Scientist: The target is an SDR family oxidoreductase from a Chloroflexota bacterium: MPAPHDGHTDPALRVAWVLGAGRDPGRRLALALARAGYRTALHDFNPTGLDVTARAIREQGGETLVLTGDLVRKITLQGLFNQIEDAWGRLDVIVYAEEANPKADLLRLDEWDWHRALDINLTVPWLLAQQAGRVMLQGGAVFFVGGDSSLRDRAQDVGLPLLAGRGGLLASLPVWAEQLAPRGVRVNLLLPARPQRMPWRAMAQSARDLWPQDPPTTFEAILLRLLDEARTAAVVALEAA

The starting minibinder is: MSDTSVFLVITGVNDATAAEIRRHVAEFQRSRGDPGLVLSVRRPRPDVVVIEFRSYDVLAAFRAARDEARAR

In silico complex, binder last:
Amino acid sequence: MPAPHDGHTDPALRVAWVLGAGRDPGRRLALALARAGYRTALHDFNPTGLDVTARAIREQGGETLVLTGDLVRKITLQGLFNQIEDAWGRLDVIVYAEEANPKADLLRLDEWDWHRALDINLTVPWLLAQQAGRVMLQGGAVFFVGGDSSLRDRAQDVGLPLLAGRGGLLASLPVWAEQLAPRGVRVNLLLPARPQRMPWRAMAQSARDLWPQDPPTTFEAILLRLLDEARTAAVVALEAA
Amino acid sequence: MSDTSVFLVITGVNDATAAEIRRHVAEFQRSRGDPGLVLSVRRPRPDVVVIEFRSYDVLAAFRAARDEARAR
């Protein structure tokens, strides 16, 4: 039989862990999950801004937990999984919205920046997928969230360790999904797109004119839809017309 | 080995831009001589088009071809 009720958890309430939650897009994803009824654990490698996100969630009636620590270290990552289990007794969704993009060309990129960025962009995703497979015994979902510039502007906007990490993640996704499927754990990649250059958008008089009409919650809506579907190994890119 | 499901979700469309998107899809597949590159084009909402591609490389190529056609 599963462990008895500990008196501090409500098994009907689902739990999401959002990493990169101290800023957008992680903040917006955390807010969307909270509005959908998830209790939210929040993390960011730079913890500045986590209190803003946590306050916003509590103001809308959500329950939230702020977690800190360097997830590049496996023992720290495992400790944070344990804190979520201690608080709520379950974990249903992980959203990893962190990327490291040190800008230096091939000849100038320093080894420390390379290793740190590759750890954030690929090692931590692997650790999260691995641990999710071990602890989400009733199933769950892992979403990796990347920036959109790597699709067309890789030489200008995407540094080498981000390109390498994203390439590794894209190549690994179907294999991770296959190996996690027996555990009922789904894995998907979301790529929020920057606006496409369109004649009508180029004629807009200010960013304010475009911003109120561009739904800032569009990739949040895609994440929530993917949570309702039994889809795994999906790559979803987003753009505005 | 399982293939990745690859989608491009385009928001803020109207009837004219949705028709333009379908024309670009048709042109892309015709120019490449392969009608299997795009698996579906759906409009689940009046303001959203969803394109399913055979692979991520095809999505990237479609975006590049579309951007070239729009650039002057």

Colleague: Every structure and outcome here comes from computed predictions, not measurements.

Scientist: For binding, is tryptophan in place of the binder's Leu8 an upgrade or a downgrade?

Colleague: A large predicted downgrade. Leu8, on the first strand, rests against the target's Ala237 and Glu239. The mutant has no reliable bound pose, perhaps because this spot suits leucine's particular shape.

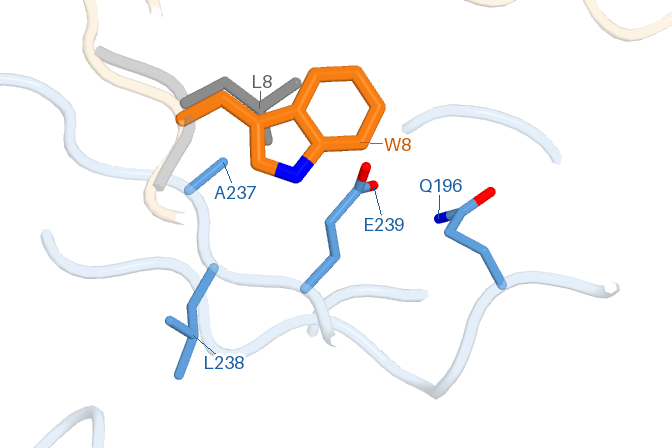
Tryptophan (orange) in place of Leu8 (gray), overlaid on the earlier pose, with target Gln196, Ala237, Leu238 and Glu239 in blue. Only one of the repeated predictions is pictured each time, with dashes for its possible hydrogen bonds; the text goes by what most predictions agree on, which may be fewer bonds.

Scientist: Should I expect arginine in place of Ser2 to leave binding intact, or change it?

Colleague: Expect a change, much for the worse. Ser2, in the binder's opening loop, only grazes target Pro174, which hardly explains why the mutant cannot be placed with confidence.

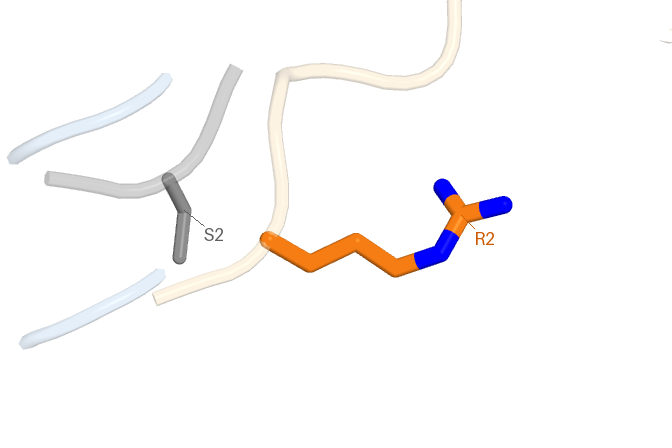
Arginine in place of the binder's Ser2.

Scientist: Explain briefly how methionine in place of Arg63 changes binding.

Colleague: It sharply erodes predicted binding. Arg63, on the binder's second helix, forms a salt bridge with target Glu239. Methionine is long but uncharged, so losing that pairing may be why no convincing complex emerges.

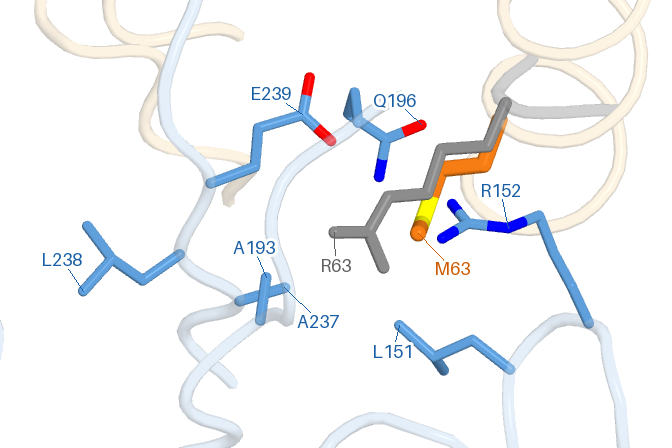
Methionine in place of Arg63, overlaid near target Leu151, Arg152 and Glu239.

Scientist: How does glutamate in place of Arg63 look?

Colleague: Very poor: modelled binding deteriorates and the pose is uncertain. An acid would probably repel target Glu239, which arginine attracts.

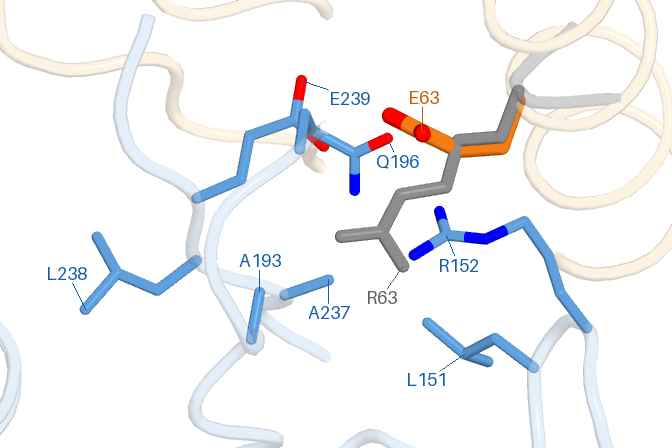
Glutamate in place of Arg63, overlaid near target Arg152 and Glu239.

Scientist: Is valine in place of Leu8 a step up or down?

Colleague: A long step down in the prediction, with no dependable pose. Valine may fall short of target Ala237 and Glu239. Since bulky tryptophan also fares badly, I infer a narrow preference for size and shape.

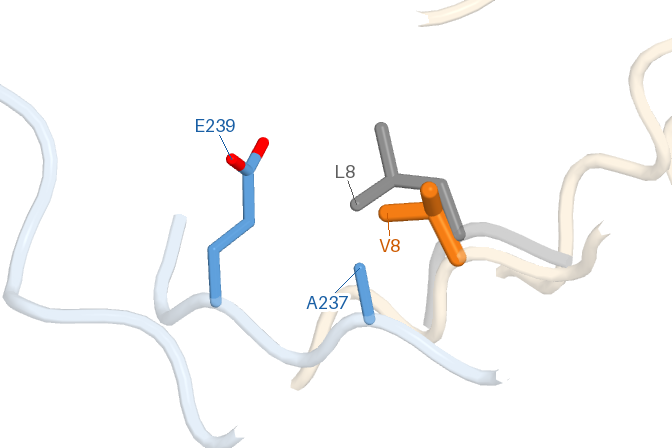
Valine in place of Leu8, overlaid beside target Ala237 and Glu239.

Scientist: Does leucine in place of Val6 preserve binding or alter it?

Colleague: It makes predicted binding far worse. Val6, on the binder's first strand, only brushes target Val235, so contacts don't explain the mutant's doubtful placement. Valine's stronger preference for strands might matter.

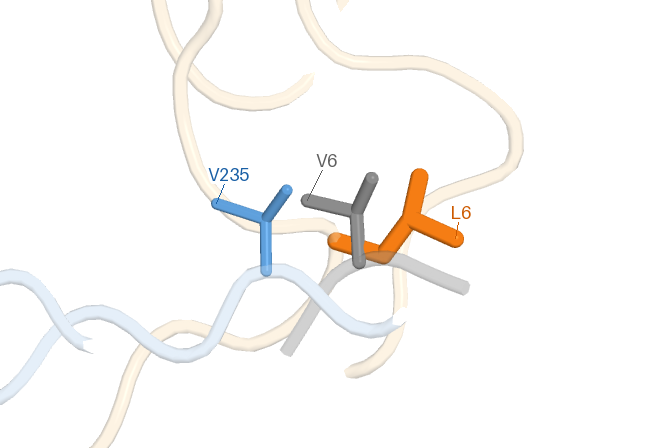
Leucine in place of Val6, overlaid beside target Val235.

Scientist: What does glutamine in place of Val13 do to binding?

Colleague: It is predicted to weaken it severely. Val13, in the loop after the binder's first strand, scarcely reaches target Ala241. The mutant lacks a trustworthy pose, for reasons that faint contact doesn't reveal.

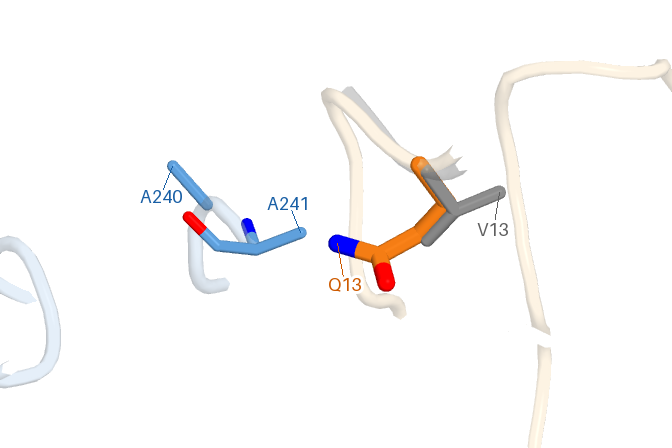
Glutamine in place of Val13, overlaid near target Ala240 and Ala241.

Scientist: How do lysine in place of Phe7 and arginine in place of Asp67 look together?

Colleague: Very poor for computed binding, with no clear docking. The binder's Phe7 lies against target Arg231 and Val236, while its backbone pairs with Val235 and Ala237. Lysine would bring positive charge near that arginine. Asp67, on the binder's second helix, has no steady target contact, but neither substitution can be blamed alone.

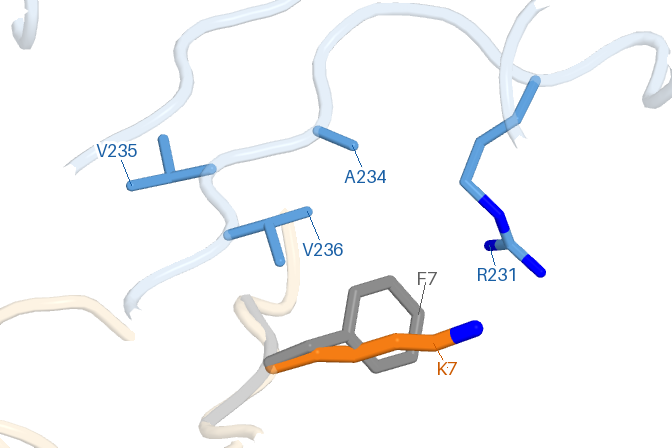
Lysine in place of Phe7, overlaid near target Arg231, Val235 and Val236.

Scientist: Upgrade or downgrade: leucine in place of Thr11, with serine in place of Arg66?

Colleague: A large predicted downgrade, leaving the pose unresolved. Thr11, on the binder's first strand, touches target Thr218 and hydrogen-bonds to the backbone of Glu239 and Ala241. Arg66, on its second helix, makes another salt bridge to Glu239. Losing either threonine's hydroxyl or arginine's charge could matter. The starting design remains the current lead.

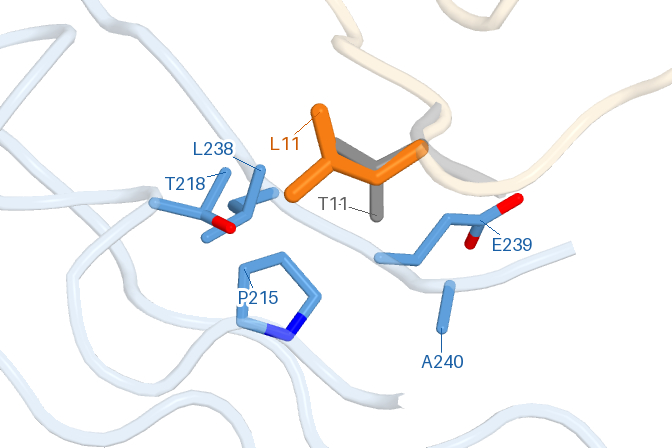
Leucine in place of Thr11, overlaid near target Thr218 and Glu239.

Scientist: Should glutamine in place of Ser5, with glutamate in place of Ala60, leave binding intact or change it?

Colleague: Change it for the better, by prediction. On the binder's first strand, Gln5 keeps serine's backbone bonds to target Ala233 and Val235 and adds a hydrogen bond to Arg231. On the second helix, where alanine has no steady partner, Glu60 hydrogen-bonds to target Ser150 and the Leu151 backbone.

The pose also shifts: binder Ile10 leaves target Glu239 and joins binder Ile21 against target Trp200, while binder Glu20 meets target Met203. Longer polar side chains plausibly reach new partners, though the credit can't be divided. This becomes the current lead.

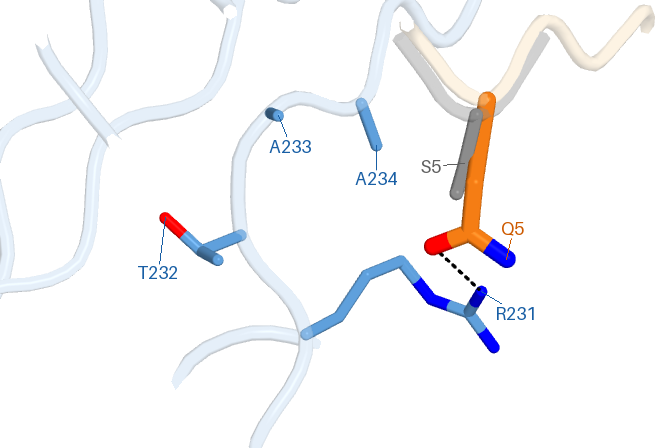
Glutamine in place of Ser5, with target Arg231, Ala233 and Ala234.

Scientist: How does aspartate in place of Asn14 change binding?

Colleague: It boosts predicted binding. Asn14, in the loop after the binder's first strand, leans on target Leu210. Aspartate is similar in size but charged, and forms a salt bridge with target Arg201, a likely source of the gain. Binder Thr11 also gains a hydrogen bond to the target's Thr217 backbone. The substitution carries forward.

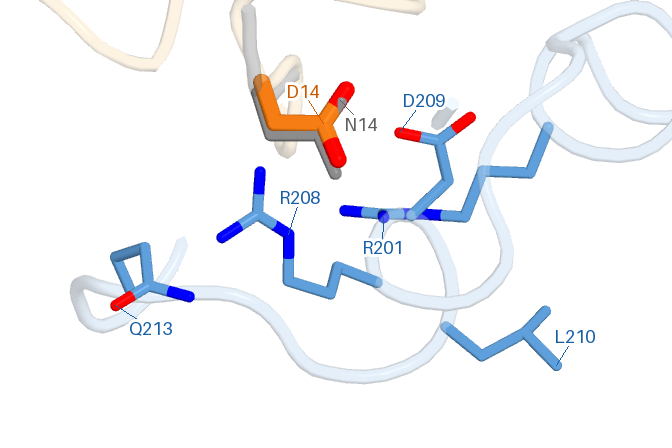
Aspartate in place of Asn14, with target Arg201 and Leu210.

Scientist: How does isoleucine in place of Ser2 look?

Colleague: Promising: modelled binding improves. Serine only skims target Pro174 and Glu178, whereas isoleucine settles against Ala177 and Glu178, although binder Thr11 loses its new bond to target Thr217. Given arginine's result in the starting design, this helix surface seems to favor a compact hydrophobic group over mere length. Ile2 joins the current lead.

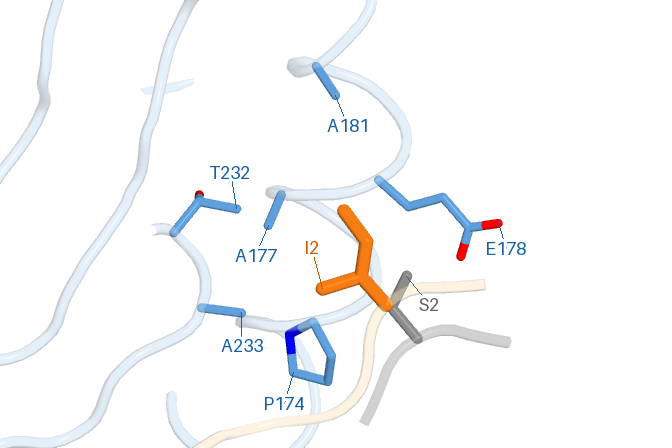
Isoleucine in place of Ser2, with target Pro174, Ala177 and Glu178.

Scientist: Is methionine in place of Thr4 an upgrade or a downgrade?

Colleague: Neither; a predicted sideways move. In the binder's opening loop, methionine turns threonine's glancing contacts with target Leu170, Pro174 and Val235 into firmer packing. Binder Ile2 reaches target Thr232, and binder Arg70 bonds to the target's Pro199 backbone, but binder His24 loses target Met203. These changes may offset each other. The current lead keeps Thr4.

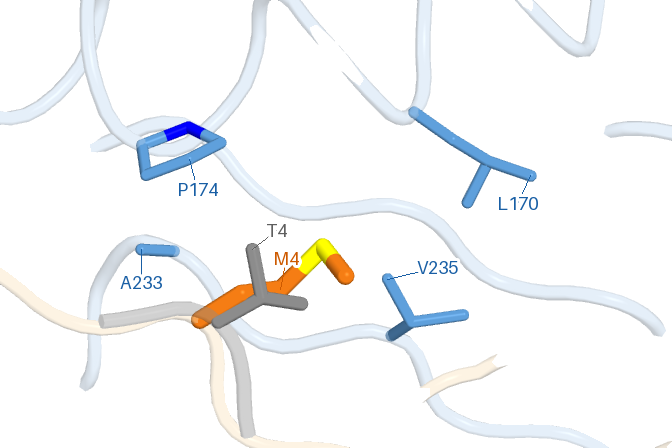
Methionine in place of Thr4, with target Leu170, Pro174 and Val235.

Scientist: Would phenylalanine in place of Leu8, with glutamate in place of Leu59, preserve binding or change it?

Colleague: The predicted change is much for the worse, with no credible pose. Phenylalanine may fit target Ala237 and Glu239 less well than leucine. Replacing Leu59, which lightly touches Ala237 from the binder's second helix, could also bury a charge. Their effects can't be separated.

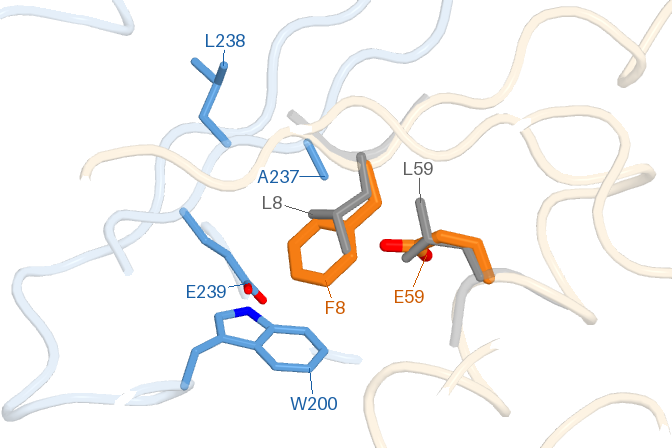
Phenylalanine in place of Leu8 and glutamate in place of Leu59, overlaid near target Trp200, Ala237 and Glu239.

Scientist: Explain how tyrosine in place of Arg63 affects binding.

Colleague: It erodes predicted binding. In the current lead, Arg63 forms salt bridges with target Asp148 and Glu239; tyrosine lies against Arg194 instead. Binder Thr11 also loses a hydrogen bond to the Glu239 backbone, and binder His24 parts from target Met203. As with methionine and glutamate, the missing positive charge is the likely cause, so Arg63 stays.

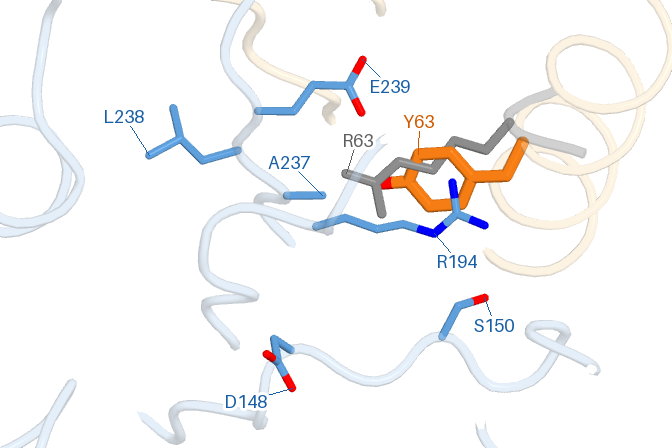
Tyrosine in place of Arg63, with target Asp148, Arg194 and Glu239.

Scientist: Which design is best overall?

Colleague: The one carrying Ile2, Gln5, Asp14 and Glu60, with a confidently modelled interface and far better predicted binding than the start: MIDTQVFLVITGVDDATAAEIRRHVAEFQRSRGDPGLVLSVRRPRPDVVVIEFRSYDVLEAFRAARDEARAR

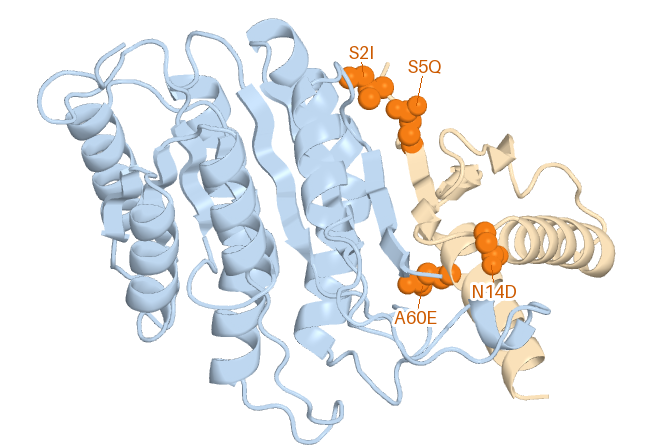
The final complex, with the target pale blue, the binder pale orange and the substituted side chains as orange spheres.

Scientist: What does this target want from a binder?

Colleague: The predictions favor a strand whose backbone, through binder Gln5, Phe7, Val9 and Thr11, pairs along target Ala233 to Ala241, with Phe7, Leu8 and Val9 supplying hydrophobic packing. On the binder's second helix, they favor positive Arg63 and Arg66 facing target Glu239, aromatic Tyr56 against target Leu151, Leu170 and Leu191, and a hydrogen-bond acceptor at 60, tested only alongside Gln5.

Hydrophobic binder residues suit two further patches: Ile10 and Ile21 on target Trp200, and Ile2 by target Ala177. Aspartate at binder position 14 is favored too, though its salt bridge is not a steady feature of the final model.

The predictions argue against removing the binder's positive charge at 63, resizing Leu8, or introducing Arg2, Leu6 or Gln13. Extra packing, as with Met4, need not improve predicted binding.